Target, a single-stranded DNA binding protein from Pseudomonadaceae (possibly one domain of it): MEDKWGGDYSVTLEVDHGILTEERAQQINGFWSGDDYRLDEESGDVVMAVIRLAGATLIRVMFEQGGAFFGEKDTGTQLAWTDDLHEEEGWGGTDETIFGWCGIRCVGADVEVPGFDNVELKEVATSERGLP
Starting binder, a nanobody: DVQLQESGGGLVQAGGSLRLSCAASGSINDFYYLGWWRQAPGKEREFVARILLGVRIRLADSVKGRFTISIDSAENTLALQMNRLKPEDTAVYYCFAYDDERYWGQGTQVTVSS

Computed backbone of the complex, before any changes:
């Protein structure tokens, strides 16, 4: 199952539904505040709520670390970011499989952090000072 | 085909030390995940320690501060140094490796007498 996040940021997830059962997803969702809201946003599907939460968690972590860009051929990078997800509180760690206790691994990302070149100055009053 | 063979198990008194080694038939450095798991009689197999991508080490809470995991590239082995052993550490210890396929060793018995 691939990531459903839109916009300028994306992560691609692979889910082992034999590990990420409804029961396990309830444990993960209940660990983090806002559990009722996330569940309502997915029409009561707690597994989908947790998958969406994993994506959001990864994007936040990637943003904090300067971004990430990788795909299916970057196995080492996939494992490193998956480990970062698993080491977040409530996600259960990496057990005997690369899907971890939570049953989710990160297989790709396109998360770009804005830099100096991605911003411009504007005067509030109506004048522009910089060029694009 | 990759084969893993553990060695170094045995009987030791509580408070003692043992060093387990796991020899691989291929290069130990080709694996993304290398680890140790253990299984006591009548219990499920449990995680002990692992190295991910050669540098990311994790140990189970029950062994932190007592066990150390390392790779010896010159000997082509994965090692587990076990210090301050307790009777609760008694188990068969298994080497585990992953490179797109999962590989388990046959296990080595560790017995810690009180």
């Amino acid at each position: 199952m691939e990531d459903k996040w839109g916009g300028d940021y994306s992560v691609t997830l692979e889910v082992d539904h034999g590990i990420l059962t409804e029961e396990r997803a309830q444990q993960i969702n209940g660990f983090w505040s806002g559990d009722d809201y996330r569940l309502d946003e997915e029409s009561g599907d707690v597994v989908m709520a947790v998958i969406r939460l994993a994506g959001a968690t990864l994007i936040r972590v990637m943003f904090e670390q300067g971004g990430a860009f990788f795909g299916e051929k970057d196995t080492g990078t996939q494992l490193a970011w998956t480990d970062d997800l698993h080491e977040e509180e409530g996600w259960g760690g990496t057990d005997e499989t690369i899907f971890g206790w939570c049953g989710i691994r990160c297989v790709g990302a396109d998360v770009e952090v804005p830099g100096f070149d991605n911003v411009e100055l504007k005067e509030v009053a109506t004048s522009e000072r910089g060029l694009p | 085909d990759v084969q893993l063979q553990e060695s170094g198990g045995g009987l030791v008194q509580a408070g003692g030390s043992l060093r387990l080694s796991c020899a691989a038939s291929g290069s130990i450095n080709d694996f993304y995940y290398l680890g140790w798991w253990r299984q006591a009689p009548g219990k499920e197999r449990e995680f002990v320690a692992r190295i991910l991508l050669g540098v990311r080490i994790r140990l189970a809470d029950s062994v932190k501060g007592r066990f150390t995991i390392s790779i010896d590239s010159a000997e082509n082995t994965l090692a587990l140094q076990m210090n301050r052993l307790k009777p609760e550490d008694t188990a068969v210890y298994y080497c585990f490796a992953y490179d797109d396929e999962r590989y388990w060793g046959q296990g080595t018995q560790v017995t810690v007498s009180s």

Residue numbers simply count along each chain, so they differ from antibody numbering schemes. The site on the target has two parts. One is helical, running from Thr75, Gly76, Leu79 and Ala80 to the acidic Asp83, Asp84 and Glu87. The other is a loop containing Thr94, Asp95, Glu96 and Ile98. The site therefore offers a small greasy patch beside a strongly negative one.

In the starting model, the binder's Tyr32, Leu52 and Leu53 cover the greasy patch, while its Arg50, Arg56 and Arg58 face the acids. Its Trp37 and Tyr98 rest on the loop.

All structures here are modelled, and every verdict on binding is a computed estimate made from the modelled interface, not a laboratory measurement. Each trial mutates the parent, meaning the best design so far. A mutant becomes the new parent only if it is predicted to bind better.

### Trial 1

Q: The parent is the starting binder. What happens with arginine 58 to asparagine in CDR2, together with arginine 102 to threonine in CDR3?

A: Predicted binding is weaker, so the parent stays. In the parent, Arg58 forms a salt bridge with the target's Glu87, and Arg102 only grazes Glu96 and Thr97. The mutant's pose is too uncertain to read new contacts from. Losing two positive charges near an acidic surface probably hurts, but the pair cannot be separated.

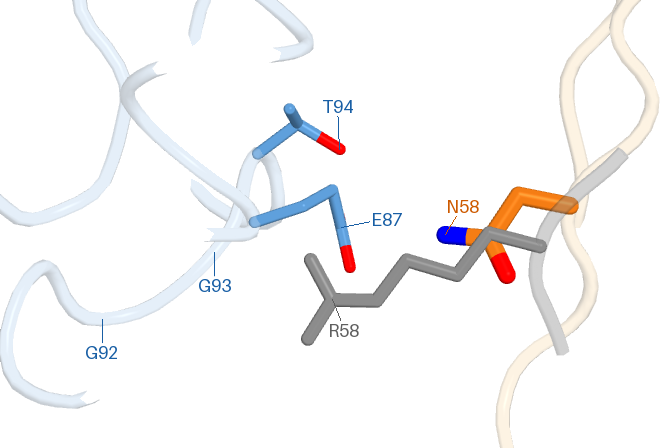
Arginine 58 (gray) to asparagine (orange), with the target's Glu87, Gly92, Gly93 and Thr94 in blue. Only one of the repeated predictions is pictured each time, with dashes for its possible hydrogen bonds; some don't hold up in repeat predictions, and the text doesn't count them.

### Trial 2

Q: The parent is still the starting binder. How does it take tyrosine 32 to lysine in CDR1 plus arginine 50 to glutamine in CDR2?

A: Predicted binding is much reduced, and the parent is kept. Tyr32 lies against Thr75 and Leu79 of the target, while Arg50 makes salt bridges with Asp83 and Glu87. No dependable pose emerges for the mutant. Glutamine has no charge to offer those acids, a likely part of the loss, though lysine 32 may share the blame.

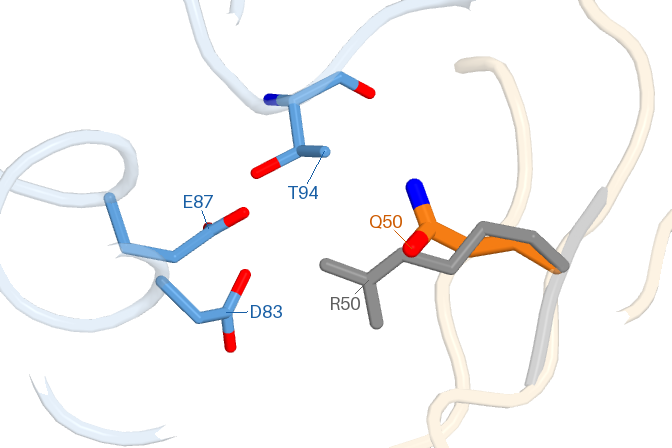
Arginine 50 to glutamine, laid onto the earlier design's pose, with the target's Asp83, Glu87 and Thr94.

### Trial 3

Q: What does a single mutation in CDR2, arginine 58 to tyrosine, do to the same parent?

A: The mutant is predicted to bind far worse, and the parent does not change. Here one mutation carries the whole effect. Arg58 pairs with the target's Glu87 in the parent, and the model gives no trustworthy placement for Tyr58. Tyrosine is bulky and uncharged, so it presumably cannot replace that charge pairing.

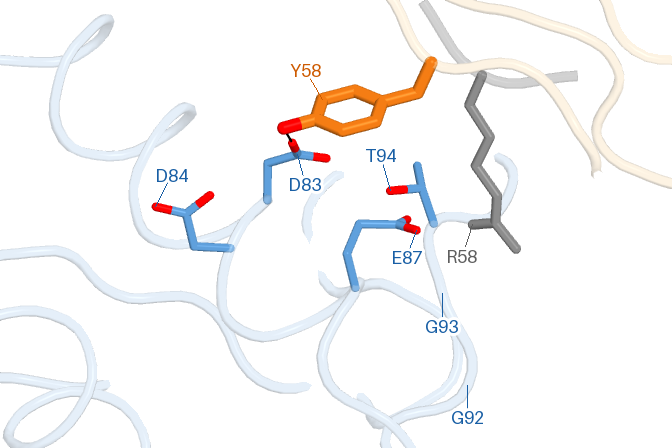
Arginine 58 to tyrosine, with the target's Asp83, Asp84, Glu87, Gly92, Gly93 and Thr94.

### Trial 4

Q: Next come tyrosine 32 to aspartate in CDR1 and arginine 56 to isoleucine in CDR2. How does the pair fare?

A: Far worse predicted binding is the result, so the parent remains. Tyr32 had rested on the target's Thr75 and Leu79. Arg56 had bridged to Asp83 and Asp84, lain against Ala80 and hydrogen-bonded to Ala80's backbone. The new pose is not reliable. Together the mutations add a negative charge and remove a positive one, which an acidic site would be expected to disfavor.

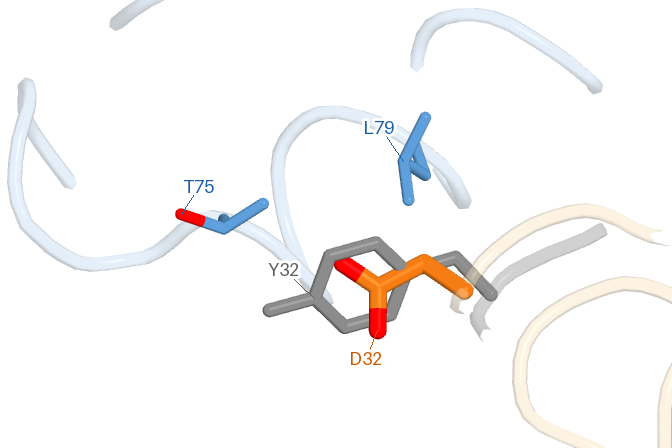
Tyrosine 32 to aspartate, with the target's Thr75 and Leu79.

### Trial 5

Q: Can the parent accept tyrosine 33 to lysine in CDR1 along with leucine 53 to proline in CDR2?

A: It is predicted to bind much worse this way, and the parent is retained. Tyr33 makes only light contact with the target's Thr94, Asp95 and Glu96, whereas Leu53 sits firmly against Gly76 and Ala80. The mutant cannot be placed with confidence. Proline is rigid and may disturb the CDR2 loop, but the trial does not show which mutation matters more.

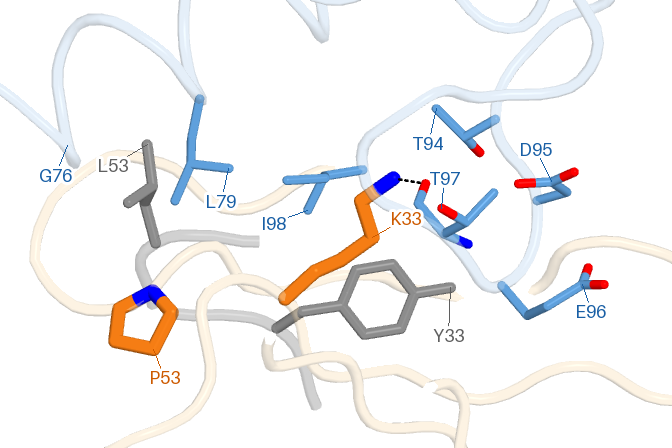
Tyrosine 33 to lysine and leucine 53 to proline, with the target's Gly76, Leu79, Thr94, Asp95, Glu96, Thr97 and Ile98.

### Trial 6

Q: What if tyrosine 33 in CDR1 goes to glycine, and arginine 102 in CDR3 goes to proline?

A: Predicted binding drops sharply, leaving the parent in place. Both original side chains touch the target's loop only lightly: Tyr33 at Thr94, Asp95 and Glu96, Arg102 at Glu96 and Thr97. Such thin contacts do not account for so large a fall, and the mutant's pose is too doubtful to help. Glycine and proline may alter the loops' flexibility, which is only a guess.

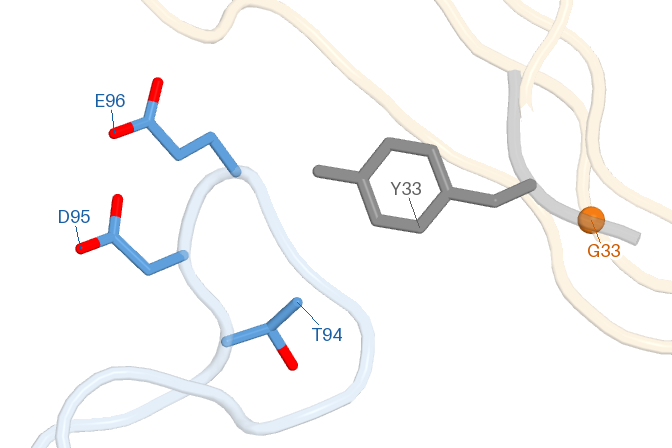
Tyrosine 33 to glycine, with the target's Thr94, Asp95 and Glu96.

### Trial 7

Q: Two CDR3 mutations come together: tyrosine 98 to tryptophan and arginine 102 to lysine. Do they shift the balance?

A: Predicted binding is essentially unchanged, so the parent is not replaced. Tyr98 leans on the target's Ile98; Trp98 keeps that contact and also reaches Leu79. Lys102, however, has no lasting contact, where Arg102 had brushed Glu96 and Thr97. The larger aromatic ring gains some surface, and perhaps the other change offsets it.

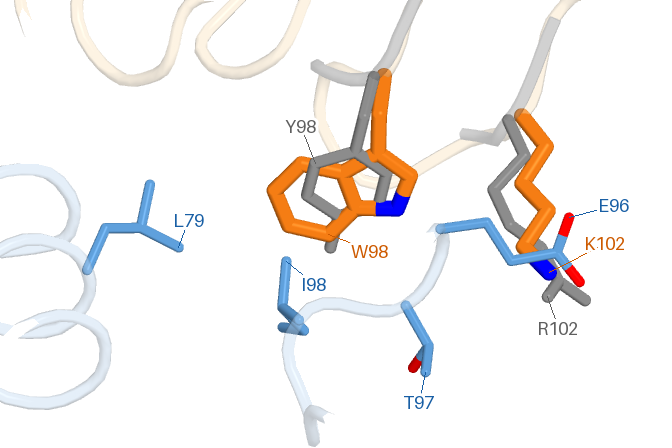
Tyrosine 98 to tryptophan and arginine 102 to lysine, with the target's Leu79, Glu96, Thr97 and Ile98.

### Trial 8

Q: How does the parent respond to tyrosine 33 to alanine in CDR1 and arginine 50 to asparagine in CDR2?

A: It is predicted to bind worse, and the parent carries on. Arg50 had formed salt bridges with the target's Asp83 and Glu87, while Tyr33 had lightly touched Thr94, Asp95 and Glu96. No new contacts can be read with confidence. Asparagine is shorter and uncharged, so lost charge pairing is a reasonable suspect, with alanine 33 a possible contributor.

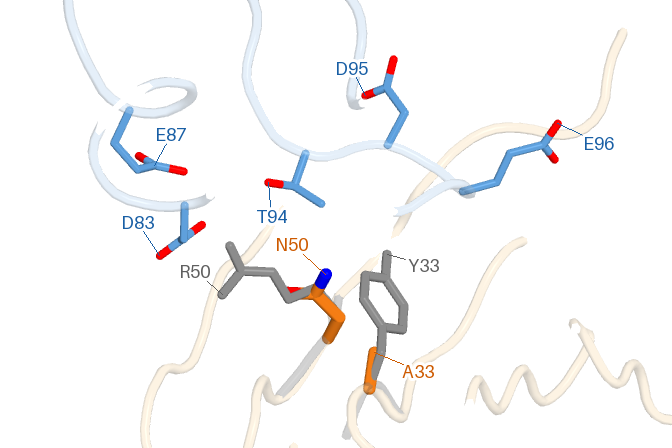
Arginine 50 to asparagine and tyrosine 33 to alanine, laid onto the earlier design's pose, with the target's Asp83, Glu87, Thr94, Asp95 and Glu96.

### Trial 9

Q: The parent is still the starting binder. What follows from tyrosine 33 to phenylalanine in CDR1 and aspartate 100 to glycine in CDR3?

A: Predicted binding is improved, and this double mutant becomes the new parent. Phe33 now rests on the target's Thr97, where Tyr33 had only light contacts, and the binder's Trp37 reaches Thr97 too. Arg50 loses its salt bridge with Glu87. Position 100 has no steady contact before or after, yet removing a negative charge there may help near an acidic target. The two effects are not isolated.

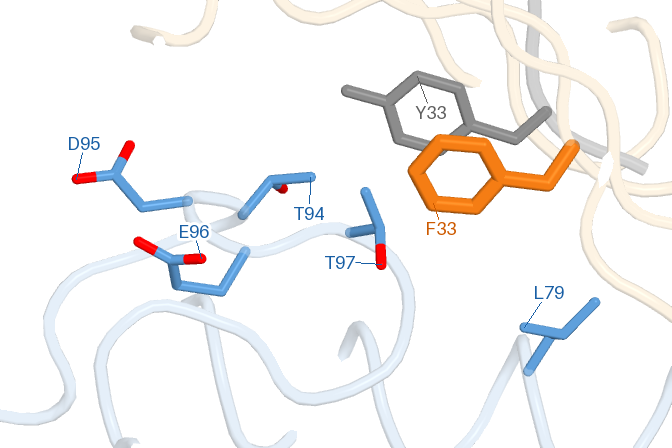
Tyrosine 33 to phenylalanine, with the target's Leu79, Thr94, Asp95, Glu96 and Thr97.

### Trial 10

Q: The parent now carries Phe33 and Gly100. What do phenylalanine 96 to tryptophan and arginine 102 to threonine, both in CDR3, do to it?

A: Predicted binding is stronger again, and both mutations are carried forward. Phe96 had lain against the target's Thr97; Trp96 lies against Thr94 and Glu96 instead. Thr102 touches Glu96 only faintly. Elsewhere Arg50 regains its salt bridge with Glu87, though Tyr32, Trp37 and Tyr98 each give up a contact. Tryptophan's larger ring may hold the loop better, but threonine 102 cannot be ruled out as a contributor.

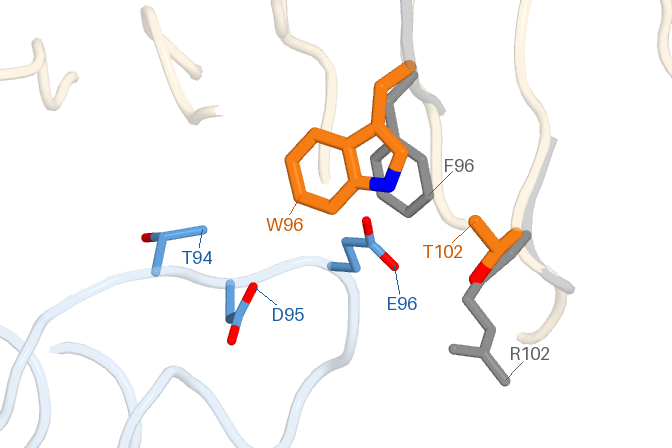
Phenylalanine 96 to tryptophan and arginine 102 to threonine, the old binder laid onto the new pose, with the target's Thr94, Asp95 and Glu96.

### Trial 11

Q: The parent now has Phe33, Trp96, Gly100 and Thr102. What does arginine 56 to isoleucine in CDR2 do on its own?

A: Much weaker binding is predicted, so the parent is unchanged. Arg56 bridges to the target's Asp83 and Asp84, hydrogen-bonds to the backbone of Ala80 and lies along Ala80 and Asp83. The model finds no secure pose for the mutant. Isoleucine is greasy and uncharged, so it likely leaves the two acids unanswered.

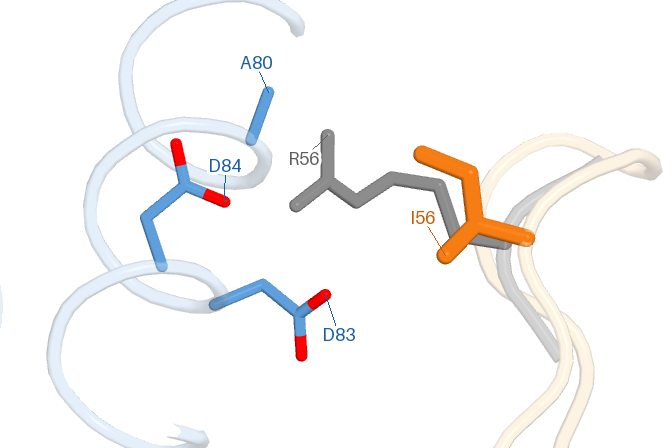
Arginine 56 to isoleucine, laid onto the earlier design's pose, with the target's Ala80, Asp83 and Asp84.

### Trial 12

Q: If charge is what counts at this CDR2 position, will arginine 56 to lysine do?

A: The mutant is predicted to bind worse, and the parent stays. Lys56 keeps the salt bridges with the target's Asp83 and Asp84, but loses the contact with Ala80 and the hydrogen bond to its backbone. Arg50 also loses its links to Glu87 and Thr94. Positive charge alone therefore seems insufficient here.

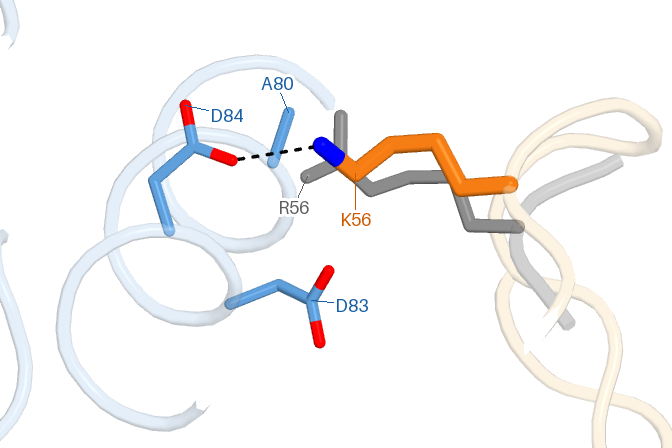
Arginine 56 to lysine, with the target's Ala80, Asp83 and Asp84.

### Trial 13

Q: How does the same parent handle tyrosine 32 to arginine in CDR1 with leucine 53 to isoleucine in CDR2?

A: Predicted binding is far weaker, and neither mutation is kept. Tyr32 covers the target's Thr75 and Leu79, and Leu53 covers Gly76 and Ala80. The mutant's placement is unreliable. Arginine swaps an aromatic ring for a charge beside uncharged residues, a plausible cost, but isoleucine's share is unknown.

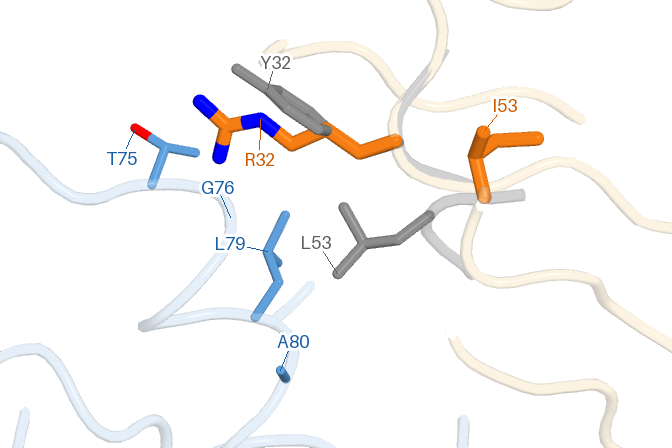
Tyrosine 32 to arginine and leucine 53 to isoleucine, laid onto the earlier design's pose, with the target's Thr75, Gly76, Leu79 and Ala80.

### Trial 14

Q: What comes of leucine 52 to alanine in CDR2 and tyrosine 98 to leucine in CDR3?

A: The pair is predicted to bind far worse, so the parent holds. Leu52 had lain against the target's Leu79 and Asp83, and Ala52 merely skims Asp83. Leu98 still meets Ile98, as Tyr98 did. Arg56 also loses its hydrogen bond to Ala80's backbone. Alanine's small size probably leaves greasy surface uncovered, though leucine 98 may add to the loss.

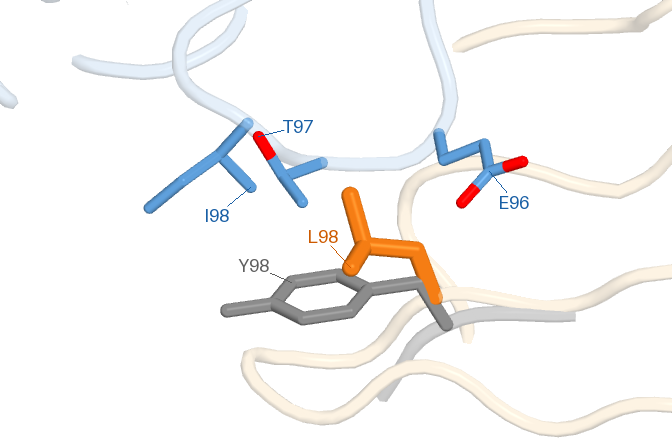
Tyrosine 98 to leucine, with the target's Glu96, Thr97 and Ile98.

### Trial 15

Q: Does arginine 56 to valine, another single mutation in CDR2, suit the parent?

A: No: predicted binding is greatly reduced, and the parent is kept. The contacts at stake are again Arg56's salt bridges with the target's Asp83 and Asp84 and its hold on Ala80. The mutant has no pose worth interpreting. Like isoleucine, valine has no charge for the acids, which probably explains much of the fall.

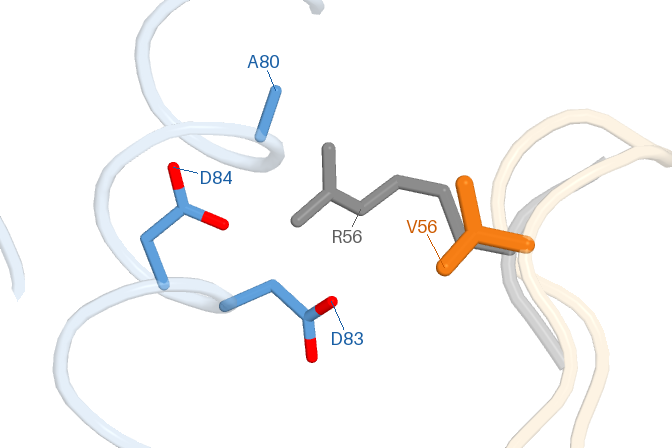
Arginine 56 to valine, laid onto the earlier design's pose, with the target's Ala80, Asp83 and Asp84.

### Trial 16

Q: Arginine 58 to asparagine in CDR2 returns, now alone and in the current parent. What happens this time?

A: Predicted binding is improved, and the mutation is adopted. Arg58 had met the target's Glu87 through a salt bridge; Asn58 instead hydrogen-bonds to Asp83 and Thr94. Tyr32 gains contact with Gly76, but Arg50 loses its links to Glu87 and Thr94. Asparagine's small polar side chain may suit this spot, yet the contacts do not fully explain the gain.

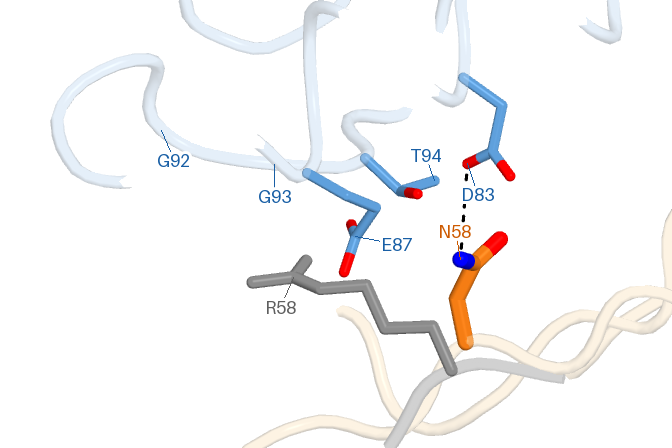
Arginine 58 to asparagine, with the target's Asp83, Glu87, Gly92, Gly93 and Thr94.

### The best design

The product of trial 16 is the overall best. It combines Phe33, Asn58, Trp96, Gly100 and Thr102, and is predicted to bind far better than the starting binder, with moderate confidence in its modelled interface.

Final binder: DVQLQESGGGLVQAGGSLRLSCAASGSINDFYFLGWWRQAPGKEREFVARILLGVRINLADSVKGRFTISIDSAENTLALQMNRLKPEDTAVYYCWAYDGETYWGQGTQVTVSS

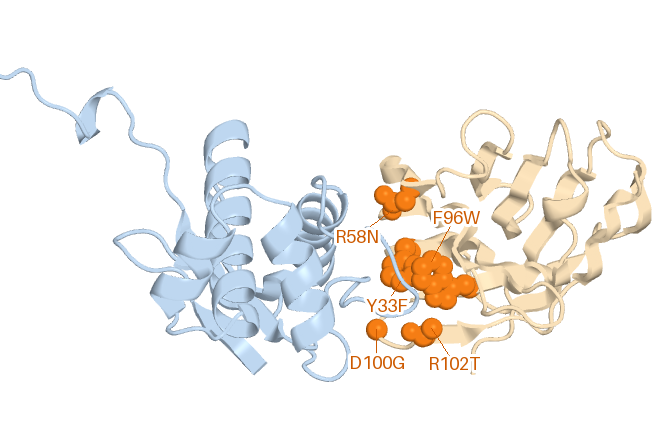
The whole final complex, target in pale blue and binder in pale orange, with the side chains that differ from the start as orange spheres.

### What this target wants from a binder

The predictions favor a positive, well-anchored CDR2 against the target's acidic helix. The clearest lesson is arginine at 56: lysine is predicted to be worse, and isoleucine and valine far worse, each tested alone. Arginine at 50 also looks valuable, since both uncharged replacements coincide with losses, though always alongside another mutation.

The greasy patch around Leu79 favors tyrosine at 32 and leucine at 52 and 53. Charged residues at 32, alanine at 52, and proline or isoleucine at 53 all appear in weakened designs, but never alone. Against the loop, the best design uses phenylalanine at 33, tryptophan at 96 and tyrosine at 98. The first two arrived with partner mutations, so their individual worth is unproven. At 98, tryptophan looks tolerable.

Position 58 depends on its surroundings. Tyrosine fails there in the starting binder, while asparagine accompanies a loss in that binder and brings a gain by itself in the later parent. Position 102 remains unsettled, because threonine appears in both a weaker and a stronger design. The predictions therefore advise against giving up arginine 56 or putting charge at 32, and favor retesting a failed mutation once the parent has changed.